# Side-chain substitutions in a minibinder against an archaeal exosome subunit

The target was an exosome subunit from Archaea, possibly a single domain of it.

Target sequence: MKVGTRVEIRVFLKEDDDISEVKKGLARLLPFDIETEKIGLEEQAAEGFNRKKITIFKVVLAKDRHINSFIRKLFARFTARQKEMIHGQLESRIDEGMNFFLRLDKESLIKENSLQVTDEGNCYHITLRVAAYPRTKNAAKKVIQALLASS

Starting binder: MKIKFAKDIKDKKIRKRVEEALAEFIEEQKAKGFSAEVIIDMFVEETGLYYSDIRDLYKEIVER

Here is the predicted structure of the unmutated complex.
Amino acid sequence: MKVGTRVEIRVFLKEDDDISEVKKGLARLLPFDIETEKIGLEEQAAEGFNRKKITIFKVVLAKDRHINSFIRKLFARFTARQKEMIHGQLESRIDEGMNFFLRLDKESLIKENSLQVTDEGNCYHITLRVAAYPRTKNAAKKVIQALLASS
Amino acid sequence: MKIKFAKDIKDKKIRKRVEEALAEFIEEQKAKGFSAEVIIDMFVEETGLYYSDIRDLYKEIVER
């Protein structure tokens, strides 16, 4: 069954972040080599508070095989306790546009290859456009609930 | 500008200060072409506040 139509993975790099370490964390989230799959690593410059330079990395998964592989592997890595926590938070993690949101602690992933769900910054931002019919938040919630139960 | 806030924005004075800062940030970053999603994420990254709080506050600001 199709779970989503698009995945965006975004991470912010501050001036003191090690680019190679942040890319390592990104690679740990992906079940494939983006270069081999011809998926771009988009880079955009931004300015934060006090004119601090921020670099934004973005990876977009648009093909079903990439989306399905990513979602299956990611959800298989969560513990039963983490899945229960996400399930209890679905109202706040799904918007009216059927986007599902996760944020994964950057340091935990980079230093320990550990998935730690967070509601704070310093994280990898994951957005999944849920494939649901009818196109409603409730239908999207049911898709994610089924995903959590089967992973 | 340097912005420091208490993480728990249930206090109405603190919440109002966060709202004012976020409103200004939205104006500045929209002028630079950033989307709502990116603006929220940047504000969270810069302030350390909770994403759910900032997302809700963003909606309140743009819907008024």

Every structure and every effect on binding described here was predicted by computer, not measured.

## The binder's second helix and the residues around it

The first mutant carried M1->K, E45->R and Y51->R, and for binding to the target this trio was predicted to be very harmful. In the starting binder, M1 had no steady contact. E45, on the second helix, lay against target F12 and G121 and hydrogen-bonded to H125 and the backbones of N122 and C123. Y51, on the third helix, rested on target R103 and D119. Arginines at these two binder positions may have been repelled by target K14 and R103, but the mutant could not be placed reliably, and no single substitution could be blamed.

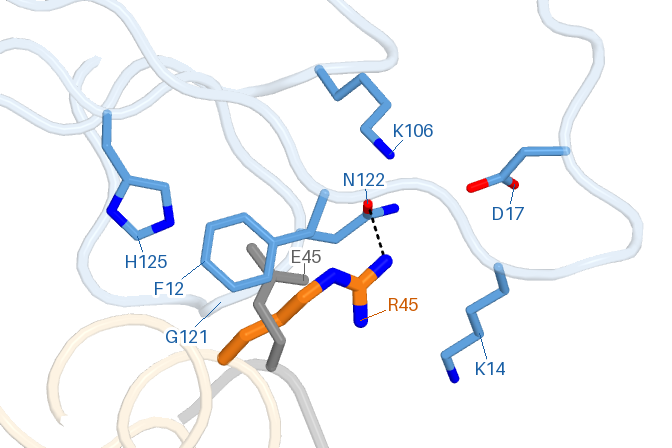
Binder E45->R near target F12, K14, N122 and H125, with the old side chain in gray, the new one in orange and target residues in blue. In every panel, a dashed line is a polar contact in that particular model; a bond that most other predictions lack is treated as absent in the text.

With Q29->I, F43->Q and S52->K, the predicted binding verdict was that it worsened. Binder Q29, on the first helix, had hydrogen-bonded to the backbone of target E47, F43 had packed against target F49, and S52 had hydrogen-bonded to target D119. Isoleucine has no side-chain hydrogen bond to offer, and glutamine is a poor replacement for a ring. With no trustworthy structure, these remained possible explanations only.

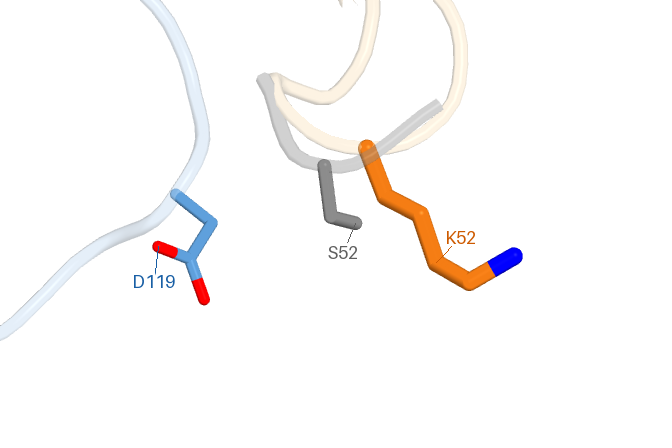
Binder S52->K beside target D119.

E46->Q likely made the binder neither tighter nor looser than the running best, which was still the starting design. Like the glutamate, the glutamine lay against target G48, F49 and I54 and hydrogen-bonded to the F49 backbone. This suggested that shape and polarity were enough here, without a negative charge.

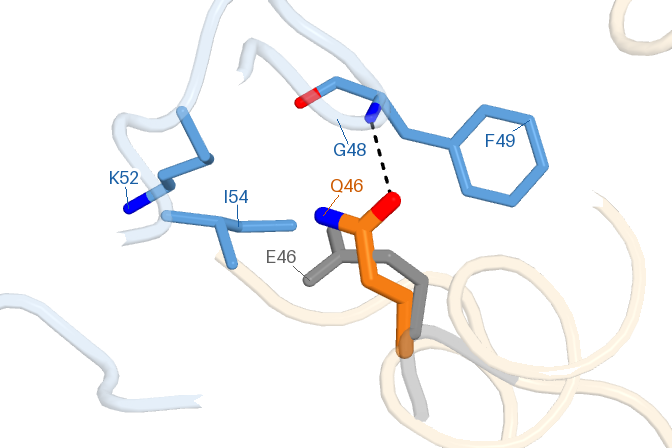
Binder E46->Q among target G48, F49, K52 and I54.

For modelled binding, E45->K was inconsequential. The lysine still touched target F12 and hydrogen-bonded to N122, and it now leaned on K14. It lost the bonds to target C123 and H125 and came close to the like charge of K106, while binder E37 stopped packing on target R10. The contacts did not explain why reversing the charge cost so little.

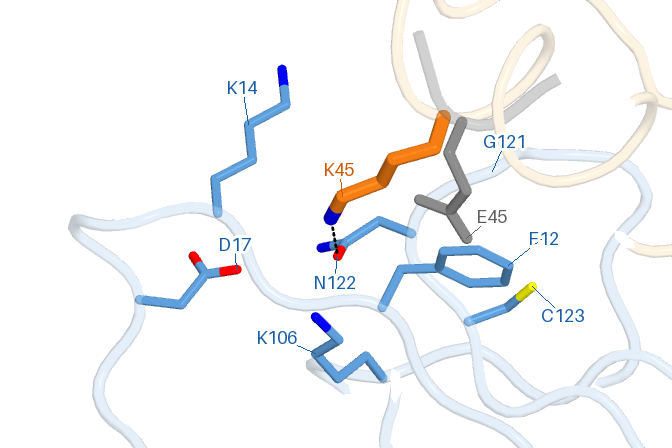
Binder E45->K near target F12, K14, K106 and N122.

Under V44->T, predicted binding held steady. This second-helix residue only grazed target E120 and G121, whether it was valine or threonine. The two are nearly the same shape, and the added hydroxyl apparently found no useful partner.

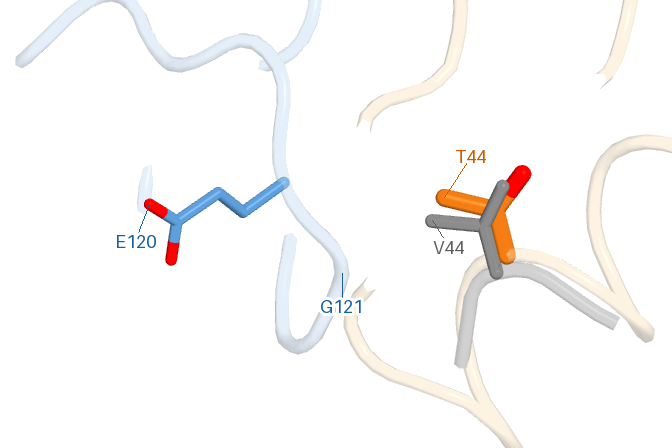
Binder V44->T beside target E120 and G121.

E45->I, E46->K and Y51->N together were expected to make a looser binder than the running best. No dependable complex emerged. Isoleucine could not reproduce binder E45's side-chain hydrogen bonds, lysine put a positive charge beside the target's F49 loop, and asparagine removed the ring that had rested on target R103. Any of these might have contributed.

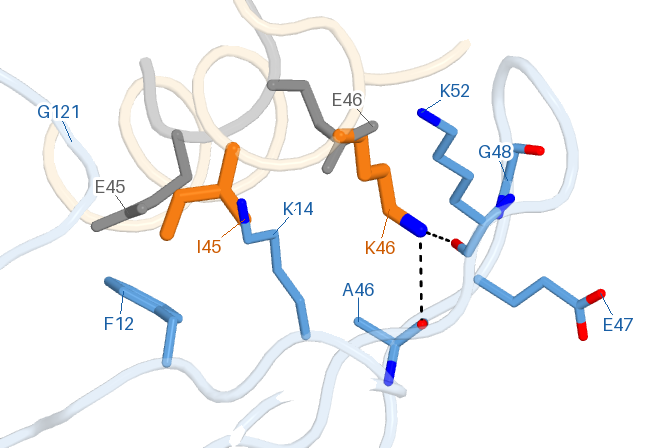
Binder E46->K and E45->I near target F12, K14, G48 and K52.

The combination of M1->S, Q29->H and E46->R was computed to be very harmful to binding, and the binder's position was again uncertain. Binder M1 had had no steady contact to lose, so suspicion fell on the other two, which had both hydrogen-bonded to the target backbone, at E47 and F49. A long, positive arginine might have been an awkward neighbor for target K52.

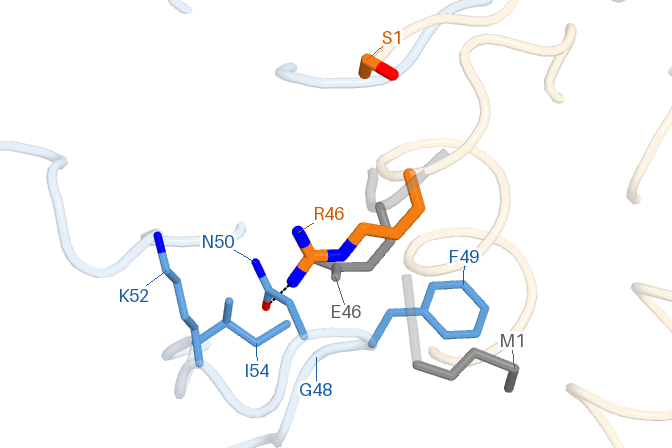
Binder E46->R and M1->S, shown with target G48, F49, N50, K52 and I54.

The verdict on E45->Q was no real change in predicted binding. Glutamine kept only the packing on target F12. Elsewhere, binder E46 lost its hydrogen bond to target F49, and binder D41 gained a salt bridge to target R103, which may have compensated. As with lysine, E45's full set of hydrogen bonds seemed dispensable in the starting design.

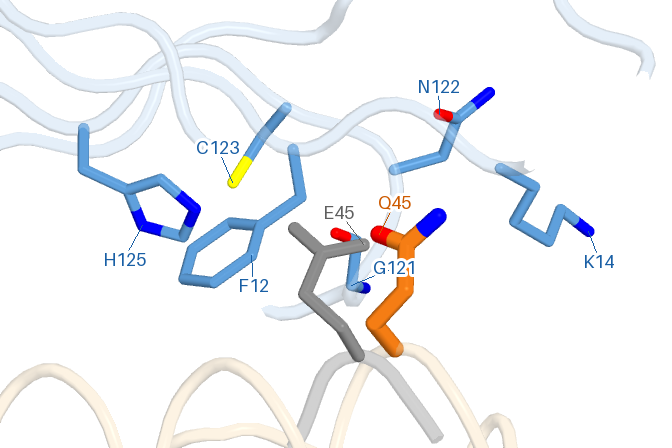
Binder E45->Q near target F12, K14, N122 and H125.

## The target's D119–E120 loop and the strands nearby

Q29->R, M42->D and Y51->F likely left the binder looser than the running best. Binder M42 had packed on target F12, and aspartate would have put a charge against that nonpolar ring. Arginine might have disrupted the bond to target E47, whereas phenylalanine preserved the ring that had lain on target R103 and D119. The structure was too uncertain to separate these effects.

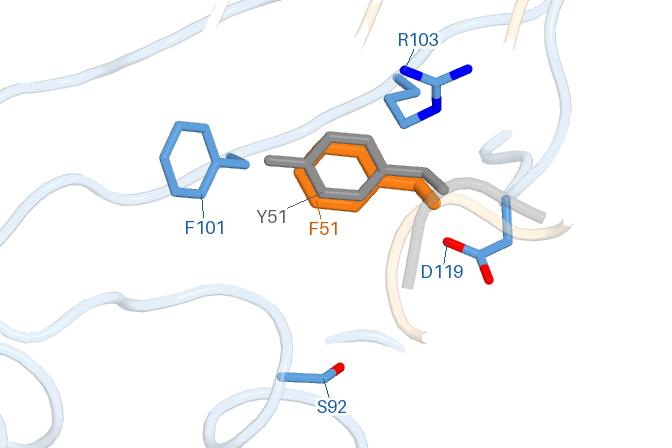
Binder Y51->F among target S92, F101, R103 and D119.

For predicted binding, Q29->N, Y50->F and S52->A were jointly inconsequential. The shorter asparagine only brushed target E47. Phenylalanine, in the loop before the binder's third helix, stayed on target D119 but left E120, and alanine gave up the hydrogen bond to D119. Binder E45 also lost its backbone bond to target K14, and E46 its packing on target I54. None of these contacts looked essential, at least in this combination.

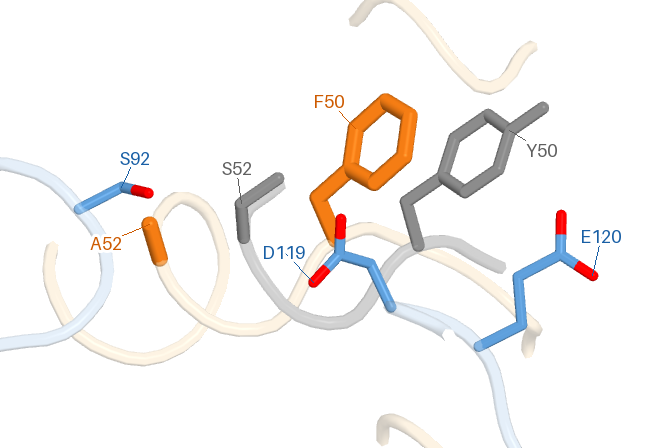
Binder Y50->F and S52->A near target S92, D119 and E120.

With K7->F, computed binding stayed level. The lysine, in a loop near the binder's N-terminus, had formed a salt bridge with target E120, and the phenylalanine found no lasting contact. Salt bridges exposed to water often contribute little, which may have been the case here.

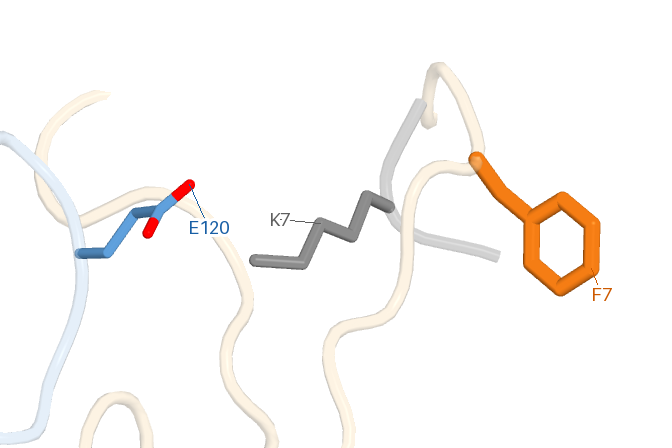
Binder K7->F and target E120.

D41->S, E46->G and Y51->L were predicted to loosen binding relative to the running best. Binder D41, on the second helix, had formed a salt bridge with target R10, packed on F12 and H125, and hydrogen-bonded to H125. Serine would have offered less reach, glycine no side chain for the target's F49 loop, and leucine no flat ring for target R103. Lost contact and a helix weakened by glycine were both plausible, but no reliable structure showed either.

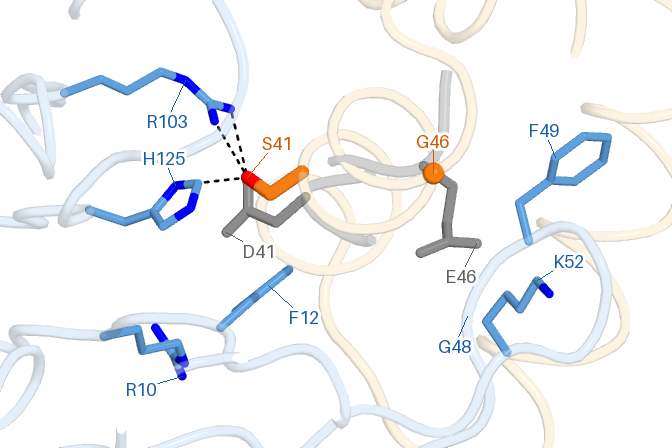
Binder D41->S and E46->G near target R10, F12, F49 and H125.

For modelled binding, the set D41->T, E46->K and S52->G was very harmful, and it produced no convincing complex. Threonine removed the charge that had paired with target R10, and glycine removed the hydroxyl that had bonded to target D119. Every mutant so far with a positive residue at binder position 46 had fared badly, though always alongside other substitutions.

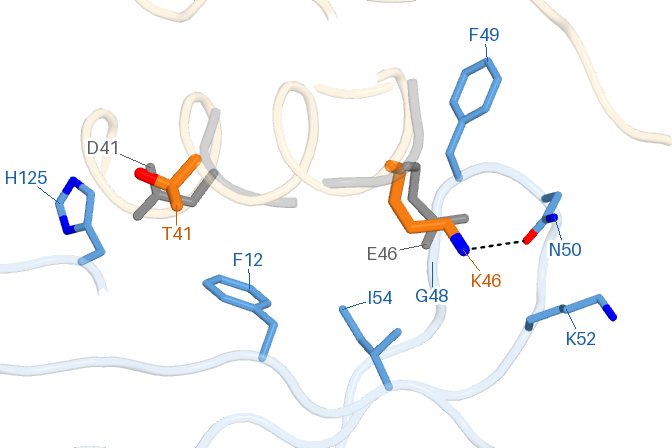
Binder E46->K and D41->T near target F12, F49, K52 and H125.

The verdict on R55->T was that predicted binding improved. The arginine, on the third helix, had hydrogen-bonded to the backbone of target S92, whereas threonine made no steady contact. Elsewhere, binder F25 gained packing on target G48, E45 a salt bridge to target K14, and Y51 packing on target E120. Binder E45 and E46 lost their bonds to the backbones of target C123 and F49, respectively. Removing the long arginine may have let the binder settle differently, since the threonine itself offered no explanation. This mutant became the running best.

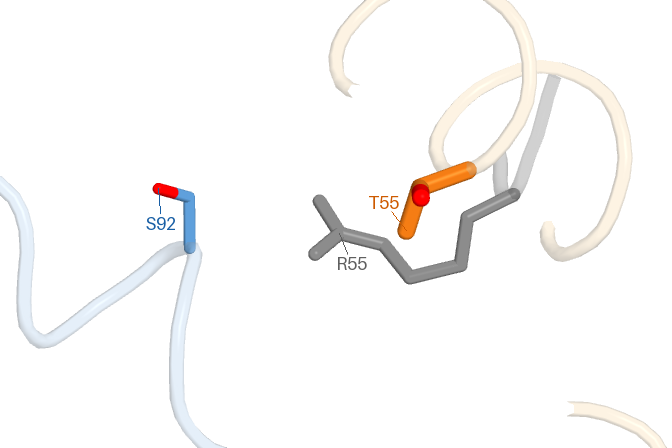
Binder R55->T and target S92.

## The target's F49 loop and the surface around K14

E46->K, added to the T55 design, likely made a much looser binder than the running best. Glutamate had packed on target F49 and I54, but lysine kept only F49. Binder F25 also came off target G48, Q29 lost its bond to target E47, and F43 came off target F49. Since neutral glutamine had been tolerated earlier, the likely trouble was the positive charge or extra length near target K52. This substitution might also have accounted for much of the harm in the triple mutants that contained it.

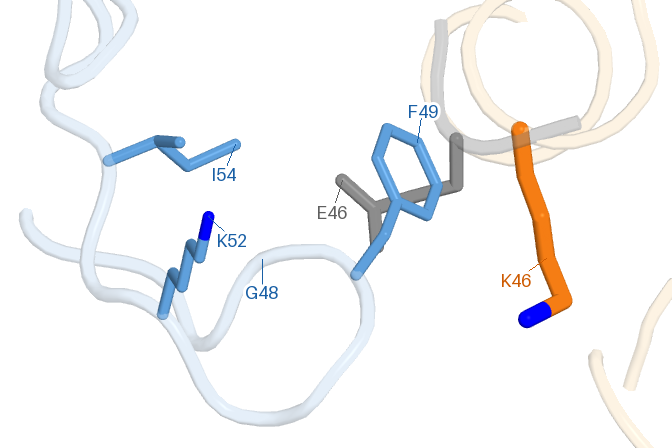
Binder E46->K among target G48, F49, K52 and I54.

For predicted binding, E45->D was harmful. Aspartate, one carbon shorter, kept the contacts with target F12, N122 and H125 but lost G121 and both the salt bridge and the backbone bond to K14. An unfavorable approach between binder K59 and target K137 disappeared, evidently without making up the difference. With the binder seated this way, the shorter acid seemed unable to reach target K14.

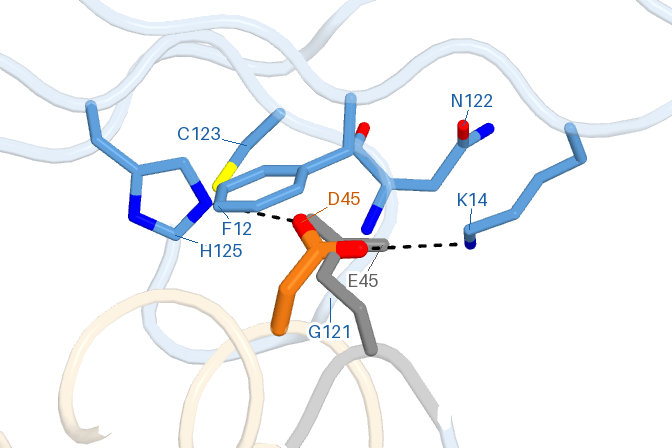
Binder E45->D near target F12, K14, N122 and H125.

With D41->N, E45->D and E46->D together, the computed verdict was that binding improved greatly. Binder N41 stayed on target F12 and H125, but exchanged the R10 salt bridge and H125 hydrogen bond for a hydrogen bond to R103. Binder D45 now packed on target K14, formed a salt bridge with it and kept the bond to the N122 backbone. Binder D46 left target I54, packed on F49 and N50, and hydrogen-bonded to the backbones of both.

Further away, binder A21 gained contact with target F49, and V38 with target F12. Binder Y51 left target E120, and E37 lost both its salt bridge to target R10 and its unfavorable closeness to target E8. The two shorter acids may have allowed the second helix to sit more snugly. The gain belonged to the combination, since E45->D alone had been predicted to hurt. All three substitutions joined T55 in the new running best.

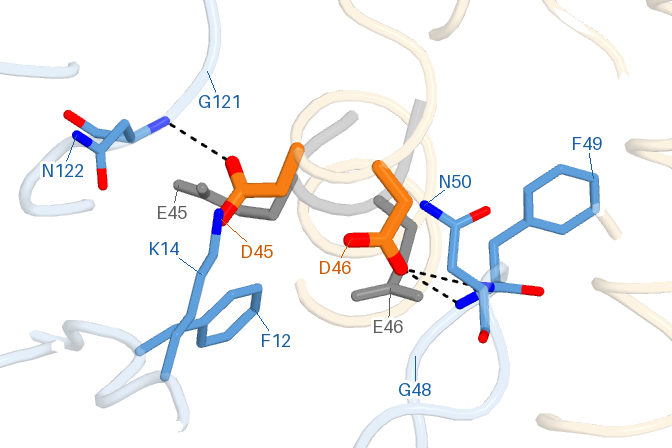
Binder E45->D and E46->D near target F12, K14, F49, N50 and N122.

Q29->L was expected to make the binder much looser than that running best, and the mutant could not be positioned with confidence. Leucine could not replace glutamine's hydrogen bond to the backbone of target E47. Yet asparagine, which scarcely reached E47, had been tolerated in an earlier triple mutant. The cost may therefore have come from putting a branched, nonpolar group at a polar site, or from a greater reliance on that bond in this design.

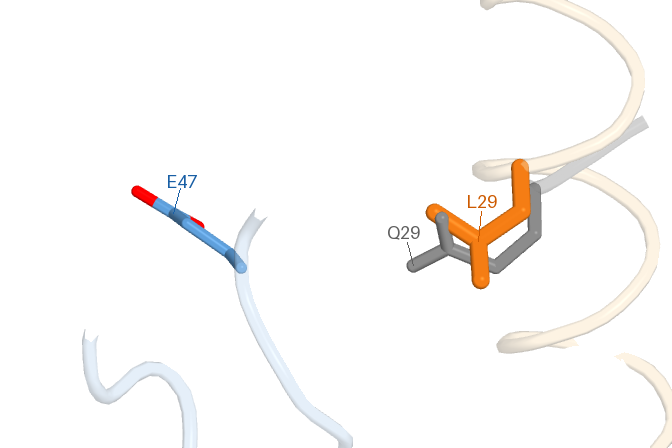
Binder Q29->L beside target E47.

For modelled binding, the reversion D45->E was very harmful. Glutamate regained packing on target F12 and G121 and a backbone bond to K14, and it kept the bond to N122, but it lost the K14 packing and salt bridge. Binder V38 came off target F12, and M42 off target I54, as though the longer side chain had nudged the helix away. The preferred length at position 45 thus depended on its neighbors: glutamate did better beside binder D41 and E46, and aspartate beside N41 and D46. The reversion was not kept.

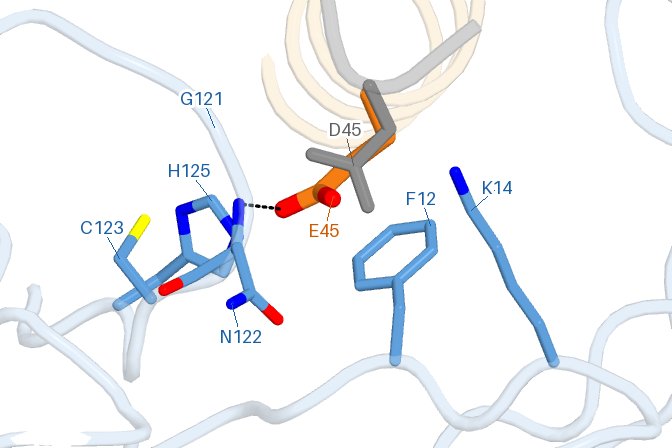
Binder D45->E near target F12, K14, G121 and N122.

## The whole interface

The best design overall carried D41->N, E45->D, E46->D and R55->T. It was predicted to bind far better than the starting design, with a confidently modelled interface.

Final binder: MKIKFAKDIKDKKIRKRVEEALAEFIEEQKAKGFSAEVIINMFVDDTGLYYSDITDLYKEIVER

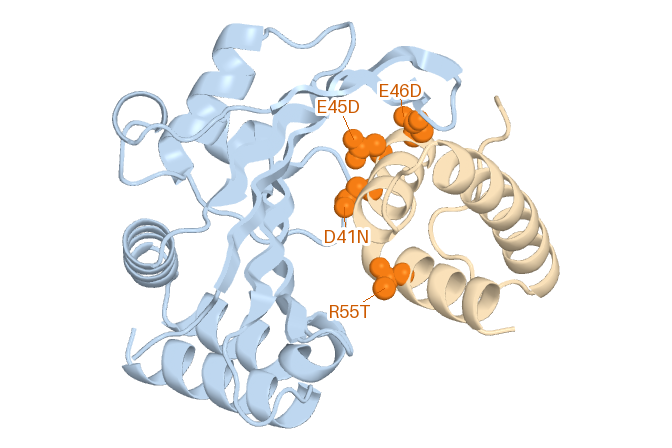
The final complex, with the target in pale blue, the binder in pale orange and the side chains that differ from the start as orange spheres.

The predictions favored a binder whose second helix carried short, polar side chains at positions 41, 45 and 46, taken as a set. N41 hydrogen-bonded to target R103, D45 paired with target K14, and D46 bonded to the backbone of target F49 and N50. They also favored a polar amide at binder position 29, facing target E47, and threonine over arginine at position 55.

Nonpolar packing supported these polar contacts, although it was not tested one residue at a time. Binder M1, A21, F25, F43 and T47 gathered around target F49, V38 and M42 covered target F12, and the ring of Y51 lay on target R103 and D119. Binder positions 7, 44, 50 and 52 looked more forgiving in the starting design.

The predictions argued against lysine, and probably arginine, at binder position 46, and against leucine at 29. They also argued against choosing the acid at position 45 without regard to its neighbors, because the same one-carbon difference helped or hurt according to the residues at 41 and 46.